# Stepwise changes to a nanobody against a Bacillus ArsR/SmtB family transcription factor

Target, an ArsR/SmtB family transcription factor from Bacillus: MDELKKEAALLRVLAHPVRLRLLHVLIQSRQCTVTELFHILEVPKSTISQHLTILKSLDVVCSRRKGAEKLYQVHNKTVNRIIQILL

Starting nanobody, numbered sequentially along the chain: QVQLVESGGGSVQAGGSLRLSCAASGNTRILNVFGWFRQAPGKEREGVAALLRPTNYKYYADSVKGRFTVSLDNAKNTVYLQMNSLKPEDTALYYCAAASSWRYSELLAVEGYDYWGQGTQVTVSA

In silico complex, binder last:
């Protein structure tokens, strides 16, 4: 019963059109910065950063440094599979 | 198991237009980025345009920006390059390329692409 709370939280985080668009780009790229996502999605950088913070707090995405920039990618395998099914 | 076949090349006078086509066949569902490249005699192959399939995001080399337009017809699995205001400097063998994954910094780089067509010649006379 309580294990389904984790799965429900993953589904809730996906229930946002901007987060779905971010994840769709990220699973097809090897990695992206906020600046690159801004160019691709035409969504303000501040909005992208806010959503990436949410996704990172739930371990859906991870980041690593490359110089002065952070590179983001999808970390959660279940989310990856869900996005491939939906989109 | 992806095949790319370019068509639509030819000869045109400067200022003219041509539209190139690249028909993709085989396992095309895995293709998420398409690129157009060109190679003039004695020069290295250079990226001209790229298109990201899910977003329809388009990226161009500075030398063709405003003159060339890349587009995709998903129903036909065909990528187009509309070339307007052609110059003699655009004379080259044009290649279609594709890959299943990409890096933004490699959208116009040969290294970013796994599948290649045989090329179609574009000749622009003065």
């Amino acid at each position: 019963m309580d294990e389904l709370k984790k799965e429900a939280a993953l589904l809730r985080v996906l229930a946002h059109p901007v987060r779905l668009r971010l994840l769709h780009v990220l699973i097809q790229s090897r990695q992206c910065t906020v600046t690159e996502l801004f160019h691709i999605l035409e969504v303000p950088k501040s909005t992208i950063s806010q959503h990436l913070t949410i996704l990172k707090s739930l371990d859906v995405v991870c980041s690593r440094r490359k110089g002065a920039e952070k590179l983001y990618q999808v970390h959660n395998k279940t989310v990856n599979r869900i996005i491939q099914i939906l989109l | 198991q992806v095949q790319l076949v370019e068509s639509g090349g030819g000869s045109v006078q400067a200022g003219g237009s041509l539209r190139l086509s690249c028909a993709a066949s085989g396992n095309t569902r895995i293709l998420n980025v398409f690129g157009w490249f060109r190679q003039a005699p004695g020069k290295e192959r250079e990226g001209v345009a790229a298109l990201l399939r899910p977003t329809n995001y388009k990226y161009y080399a500075d030398s063709v920006k405003g003159r060339f337009t890349v587009s995709l017809d998903n129903a036909k699995n065909t990528v187009y390059l509309q070339m307007n205001s052609l110059k003699p400097e655009d004379t080259a063998l044009y290649y279609c390329a594709a890959a299943s994954s990409w890096r933004y910094s490699e959208l116009l780089a040969v290294e970013g692409y796994d599948y290649w067509g045989q090329g179609t010649q574009v000749t622009v006379s003065a």

All structures and binding effects described here were computed, and none were measured.

## Step 1: Trp102 to Glu, Arg103 to Val

With glutamate in place of Trp102 and valine in place of Arg103, both in CDR3, the nanobody came out far behind in the prediction. Trp102 had rested against the target's Val25, Gln28, Ser29, Cys32 and Ile40, with a backbone hydrogen bond to its Arg30, which Arg103 also touched. The variant could not be placed reliably. Swapping a broad aromatic ring for a charge was the likelier cause, though neither change was isolated.

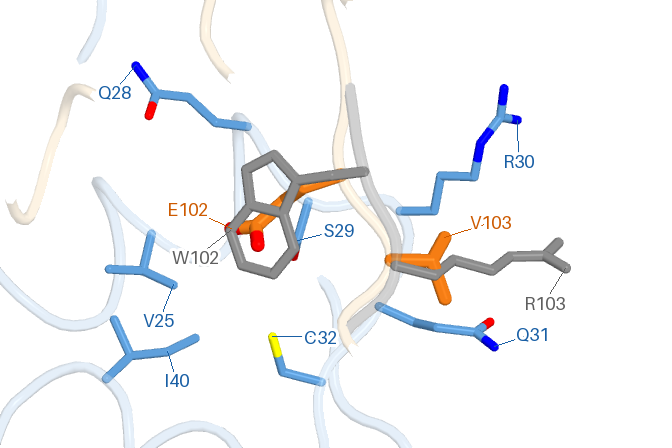
Glu102 and Val103, laid onto the earlier pose near the target's Val25, Arg30 and Ile40, with old side chains gray, new ones orange and target residues blue. In every panel, a dashed line is a polar contact in that particular model; the discussion ignores those that don't recur across predictions.

## Step 2: Asn32 to Gly

Glycine in place of Asn32 in CDR1 left the prediction about level. Removing the side chain reduced the contact with the target's Gln28 to a graze, so that contact probably contributed little. The parent sequence kept Asn32.

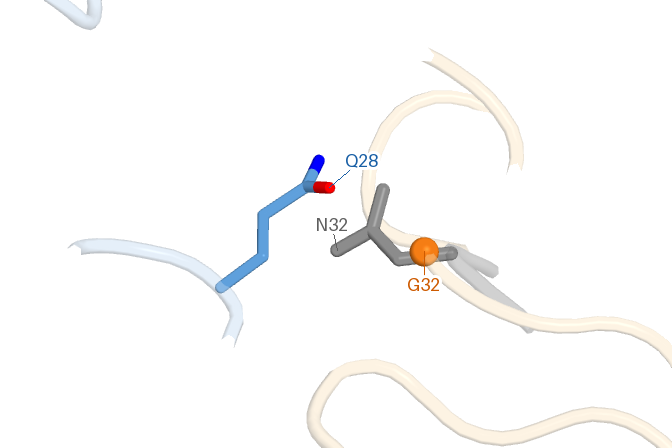
Glycine in place of Asn32, beside the target's Gln28.

## Step 3: Thr55 to Tyr, Trp102 to Ile

Tyrosine in place of Thr55 in CDR2, together with isoleucine in place of Trp102, was expected to hurt. Threonine had touched the target's Ile40, whereas tyrosine reached Arg21, Val25 and Leu41 and hydrogen-bonded to His24. The binder's Ser101 also settled against the target's Gln28. Ile102, however, lost the tryptophan's packing and made only a backbone bond to Gln28, a loss that may have outweighed the gains.

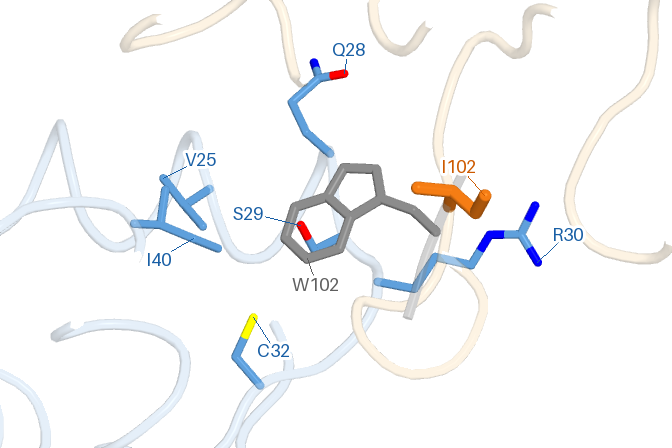
Isoleucine in place of Trp102, with the target's Val25, Gln28, Cys32 and Ile40.

## Step 4: Ser101 to Tyr, Arg103 to Thr

Tyrosine in place of Ser101 and threonine in place of Arg103 put the design far behind in the prediction. Ser101 had only brushed the target's Gln28 and Arg30, while Arg103 had lain against Arg30. No dependable binding arrangement emerged, leaving no new contacts to show which change was responsible.

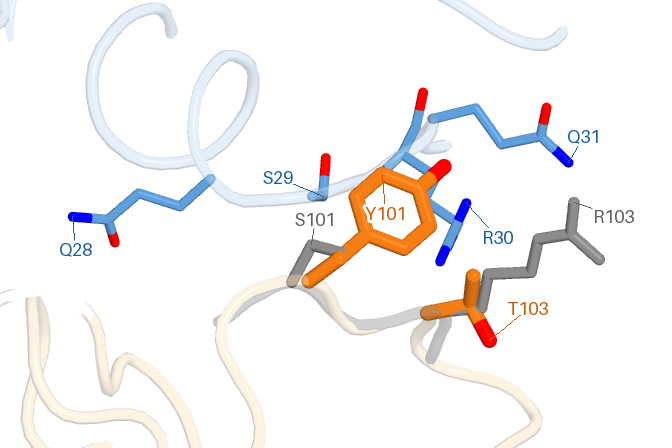
Tyr101 and Thr103, laid onto the earlier pose near the target's Gln28 and Arg30.

## Step 5: Pro54 to Val, Glu111 to Gly

The variant with valine in place of Pro54 in CDR2 and glycine in place of Glu111 in CDR3 came out ahead in the prediction. Valine met the target's His24 and Gln28 just as proline had, and position 111 made no lasting contact in either form. The contacts did not explain the gain, although both changes could have given their loops more freedom. Both entered the parent sequence.

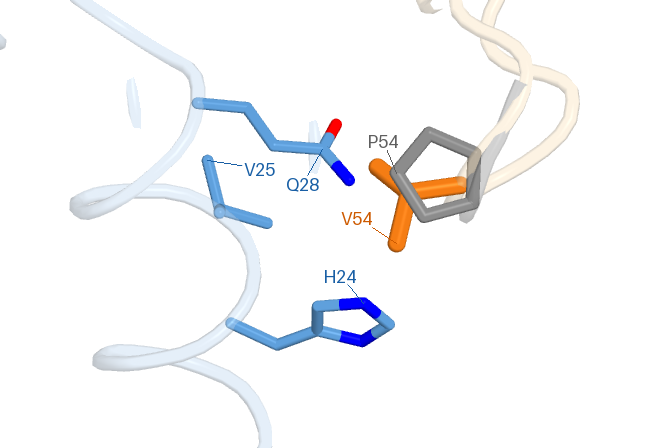
Valine in place of Pro54, with the target's His24, Val25 and Gln28.

## Step 6: Thr55 to Tyr, Arg103 to Thr

Combining tyrosine in place of Thr55 with threonine in place of Arg103 was expected to help. Tyr55 exchanged threonine's contact with the target's Ile40 for packing against His24, Val25 and Leu41, plus a hydrogen bond to His24. Thr103 hardly reached the target's Arg30, but it removed a positive charge from beside another. Nearby, the binder's Val54 gained the target's Val25, Ser101 bonded to the backbone of Gln28, and Trp102 switched how it bonded to that backbone.

Better coverage of the helix and less repulsion were both plausible reasons, and both changes were carried forward. Each had earlier appeared in a losing pair, which cast suspicion on their partners, Ile102 and Tyr101.

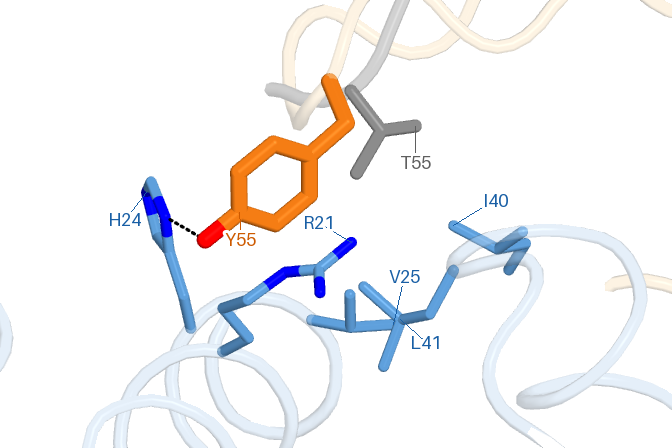
Tyrosine in place of Thr55, among the target's Arg21, His24, Val25, Ile40 and Leu41.

## Step 7: Tyr104 to Ile

Isoleucine in place of Tyr104 in CDR3 came out behind in the prediction. Tyrosine had spanned the target's Glu36, His39 and Ile40, and the shorter, branched side chain missed His39. The binder's Ser101 moved its hydrogen bond from the target's Gln28 to Arg30, while Trp102 and Thr103 gained bonds. These apparently did not make up for losing the ring.

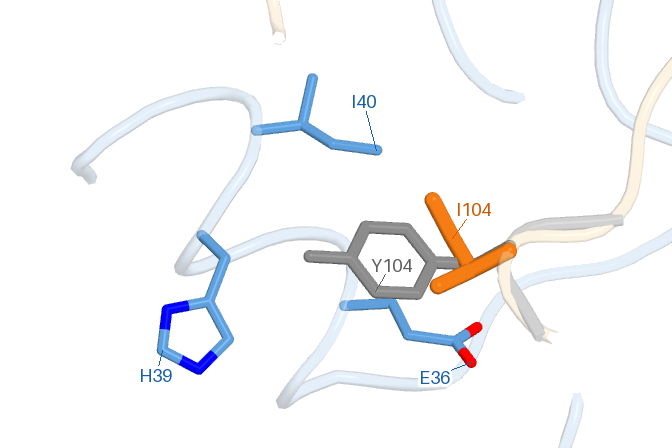
Isoleucine in place of Tyr104, facing the target's Glu36, His39 and Ile40.

## Step 8: Trp102 to Met

Methionine in place of Trp102 was expected to hurt badly. The tryptophan's contacts with both target helices and the loop between them gave way to a complex too uncertain to interpret. This lone change suggested that hydrophobicity was not enough, and that the site needed a broad, rigid ring.

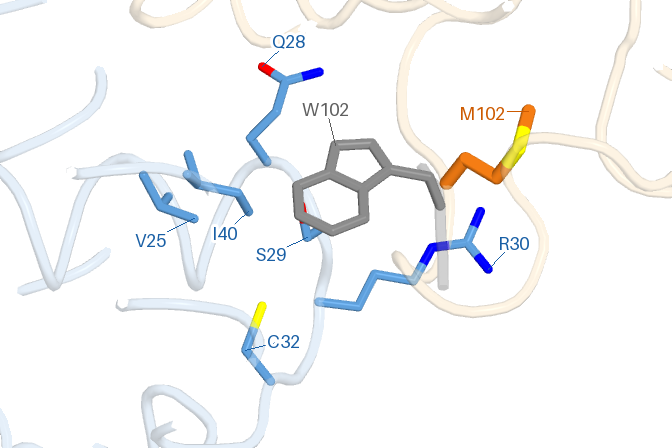
Methionine in place of Trp102, with the target's Val25, Ser29, Cys32 and Ile40.

## Step 9: Leu52 to Phe

The prediction fell far behind with phenylalanine in place of Leu52 in CDR2. Both residues touched the target's Ile40, but the neighbors rearranged. The binder's Val54 lost the target's Val25, and Ser101 and Trp102 lost or changed their bonds to Gln28. Tyr55 picked up Ile40 and a bond to the backbone of Val25. The larger ring may have nudged the interface out of its better fit.

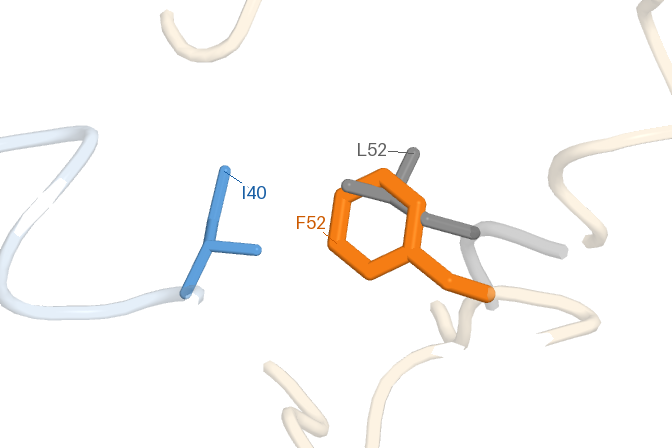
Phenylalanine in place of Leu52, beside the target's Ile40.

## Step 10: Val54 to Asn, Tyr104 to Glu

Asparagine in place of Val54 and glutamate in place of Tyr104 came out far behind in the prediction, with no trustworthy placement on the target. Val54 had covered the target's His24, Val25 and Gln28, and Tyr104 its Glu36, His39 and Ile40. Both patches received more polar partners, and Glu104 might have repelled Glu36, but the effects could not be separated.

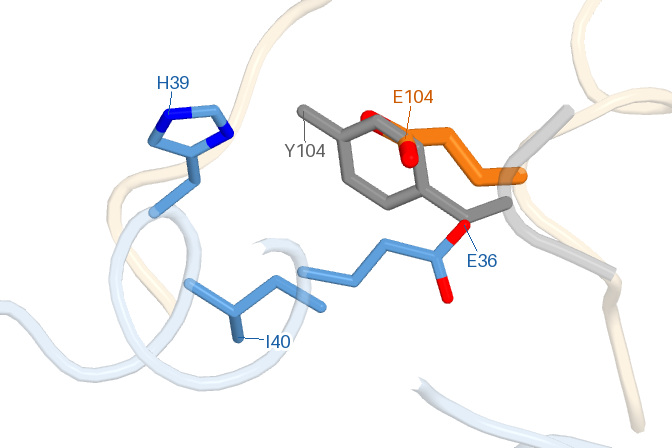
Glutamate in place of Tyr104, with the target's Glu36, His39 and Ile40.

## Step 11: Tyr55 to Thr, Ser101 to Leu

Threonine in place of Tyr55, paired with leucine in place of Ser101, was expected to hurt greatly. Thr55 merely skimmed the helical surface and lost the hydrogen bond to the target's His24. Leu101 gave up serine's bond to the target's Gln28 and found no stable contact. Either loss could have mattered.

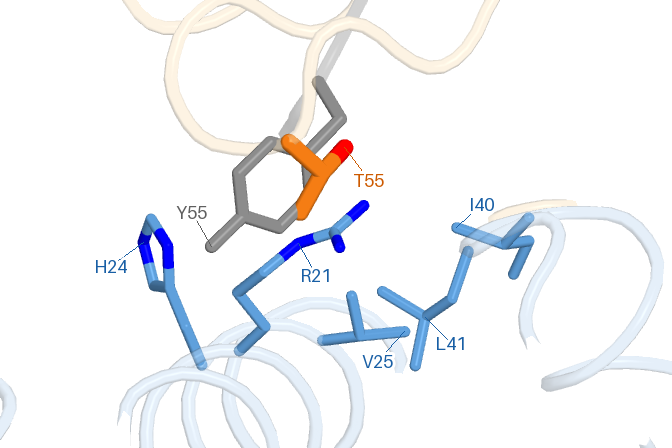
Threonine in place of Tyr55, near the target's Arg21, His24, Val25 and Leu41.

## Step 12: Trp102 to Phe, Thr103 to Val

With phenylalanine in place of Trp102 and valine in place of Thr103, the design came out behind in the prediction. Phe102 preserved much of the packing and made backbone bonds to the target's Gln28 and Arg30, but no longer reached Val25. Val103 lay more firmly against Arg30, and the binder's Ser101 lost its bond to Gln28. The smaller ring seemed only a partial substitute, though valine may have contributed.

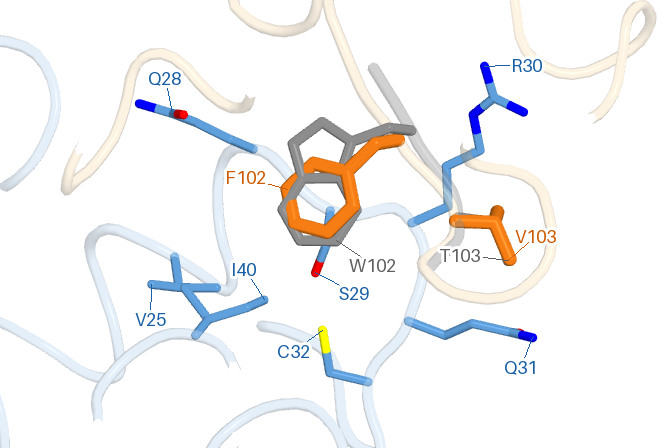
Phe102 and Val103 in place of tryptophan and threonine, near the target's Val25, Arg30, Cys32 and Ile40.

## Step 13: Trp102 to Tyr

Tyrosine in place of Trp102 landed far behind in the prediction. It hydrogen-bonded to the target's backbone at Val25, Gln28 and Arg30, yet packed only against Gln28 and Ser29. The nonpolar contacts with Val25, Cys32 and Ile40 disappeared, as did the bond from the binder's Ser101. Hydrogen bonding appeared to be poor compensation for covering that hydrophobic patch.

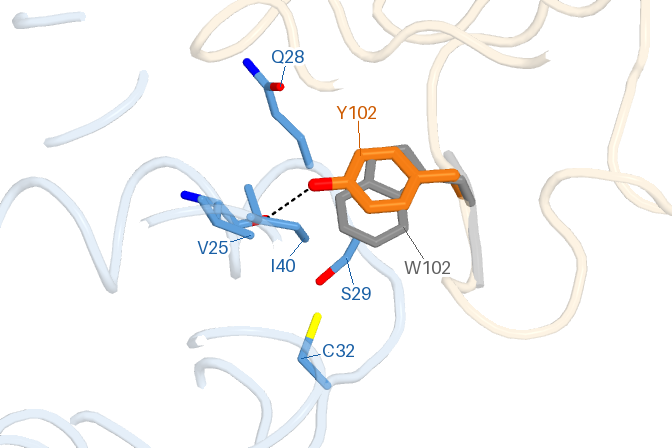
Tyrosine in place of Trp102, with the target's Val25, Gln28, Cys32 and Ile40.

## Step 14: Tyr55 to Arg, Tyr104 to Leu

Arginine in place of Tyr55 and leucine in place of Tyr104 were together expected to hurt severely. Arg55 kept the target's Leu41 but lost His24 and Val25, and brought a positive charge close to its Arg21. Leu104 missed the target's His39, as isoleucine had. The binder's Tyr57 lost His39 too, and Ser101 lost its bond to Gln28. Repulsion and thinner packing probably both played a part.

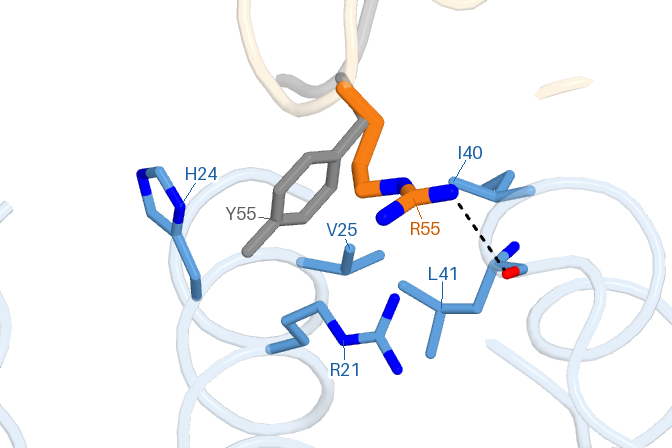
Arginine in place of Tyr55, near the target's Arg21, His24 and Leu41.

## Step 15: Ser101 to Tyr, Trp102 to Arg

The pairing of tyrosine in place of Ser101 with arginine in place of Trp102 came out far behind in the prediction. Serine's bond to the target's Gln28 and tryptophan's packing had no identifiable replacements, because the binding arrangement was unresolved. Arginine seemed ill suited to a hydrophobic patch beside the target's Arg30, but Tyr101 had also been present in an earlier large drop.

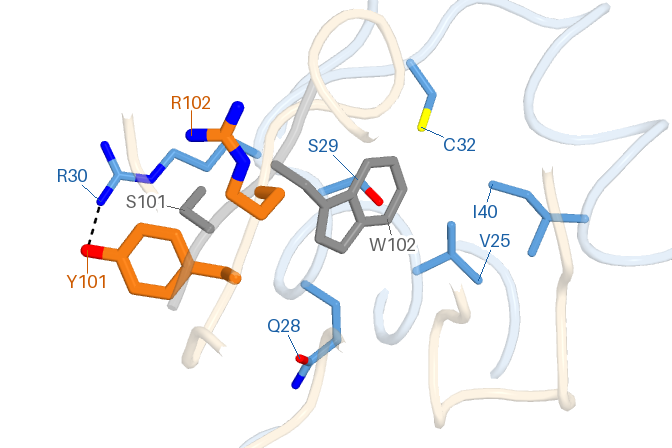
Tyr101 and Arg102 in place of serine and tryptophan, near the target's Gln28, Arg30 and Ile40.

## Step 16: Tyr57 to Met

Methionine in place of Tyr57 in CDR2 was expected to hurt substantially. Tyrosine had lain against the target's His39 and Ile40, while methionine held only Ile40. The binder's Leu52 also slipped off Ile40, suggesting that the ring both covered His39 and supported its neighbor.

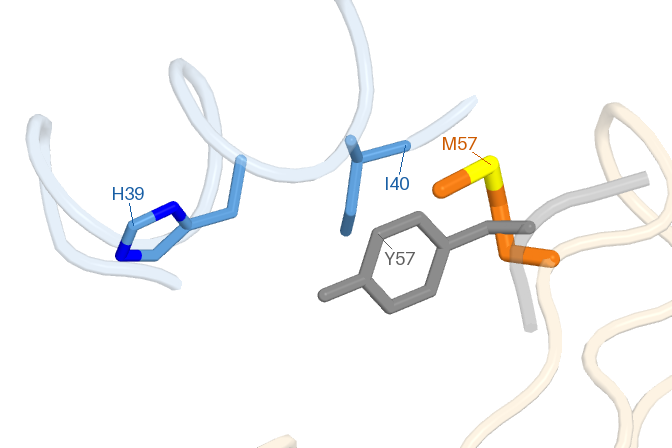
Methionine in place of Tyr57, beside the target's His39 and Ile40.

## Step 17: Ser101 to Ile

Isoleucine in place of Ser101 came out ahead in the prediction. Serine's hydrogen bond to the target's Gln28 was traded for packing along Gln28, Ser29 and Arg30, and the binder's Trp102 gained a backbone bond to Gln28. Leucine had made no such contacts, albeit alongside another change, so isoleucine's branching near the backbone may have mattered more than hydrophobicity alone. Ile101 joined the parent sequence.

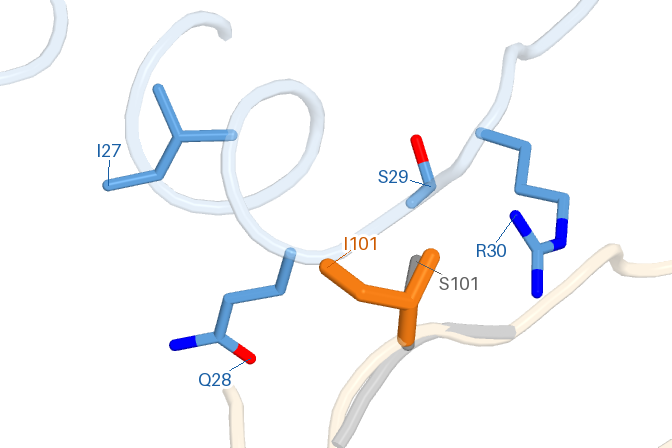
Isoleucine in place of Ser101, along the target's Gln28, Ser29 and Arg30.

## Step 18: Tyr55 to Arg, Tyr104 to Trp

Arginine in place of Tyr55 with tryptophan in place of Tyr104 fell far behind in the prediction. Trp104 retained the target's Glu36, His39 and Ile40. Arg55 again sat near the like charge of the target's Arg21 and packed only against Leu41, while the binder's Ile101 lost the target's Ser29. The contacts pointed mainly to position 55.

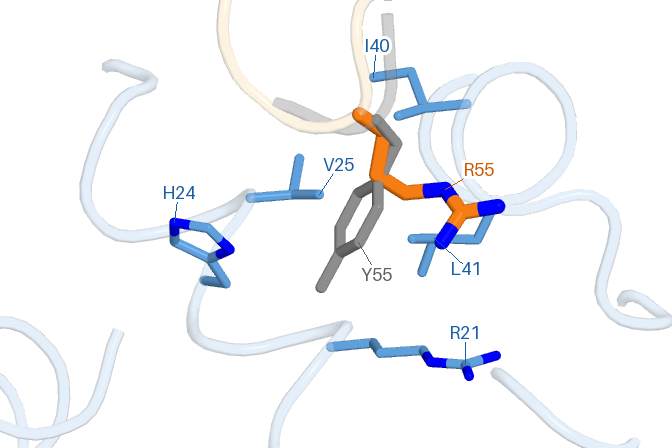
Arginine in place of Tyr55, with the target's Arg21, His24, Val25 and Leu41.

## Step 19: Tyr55 to Ala, Tyr104 to Trp

Alanine in place of Tyr55, again with tryptophan in place of Tyr104, was expected to hurt. Ala55 abandoned tyrosine's contacts and only grazed the target's Ile40. Trp104 kept the same partners, and the binder's Val54 regained the target's Gln28. This variant differed from the previous one only at position 55 and lost less, so arginine appeared to cost more than simply removing the ring. The parent sequence stayed unchanged.

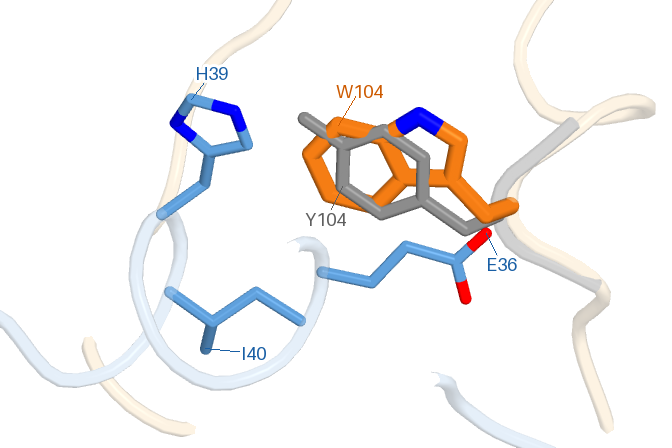
Tryptophan in place of Tyr104, facing the target's Glu36, His39 and Ile40.

## The resulting design

The best design was the parent sequence from step 17: QVQLVESGGGSVQAGGSLRLSCAASGNTRILNVFGWFRQAPGKEREGVAALLRVYNYKYYADSVKGRFTVSLDNAKNTVYLQMNSLKPEDTALYYCAAASIWTYSELLAVGGYDYWGQGTQVTVSA

It carried Val54, Tyr55, Ile101, Thr103 and Gly111, and came out far ahead of the starting nanobody in the prediction, with a confidently modelled interface.

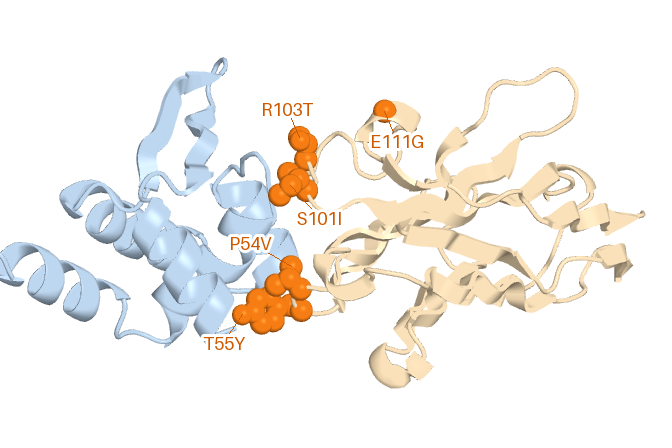
The final complex, with the target pale blue, the binder pale orange and side chains that differ from the start as orange spheres.

## What this target wants from a binder

The predictions favored tryptophan at binder position 102, covering the target's Val25, Cys32 and Ile40 while bonding to the backbone of the Gln28 to Arg30 loop. Every variant that replaced it fell behind, even with another aromatic. Beside it, they favored isoleucine at 101 to lie along that loop.

On the target's helices, they favored tyrosine at binder position 55, bonding to His24 and covering Arg21, Val25 and Leu41. Tyrosines at 57 and 104 reached both His39 and Ile40, and leucine at 52 suited Ile40 better than phenylalanine. Valine at 54, threonine at 103 and glycine at 111 were supported only as members of pairs.

The predictions argued against positive charge near the target's Arg21 and, less clearly, Arg30. They also disfavored aliphatic replacements for the interface's aromatic rings, and hydrogen bonds gained at the expense of nonpolar packing.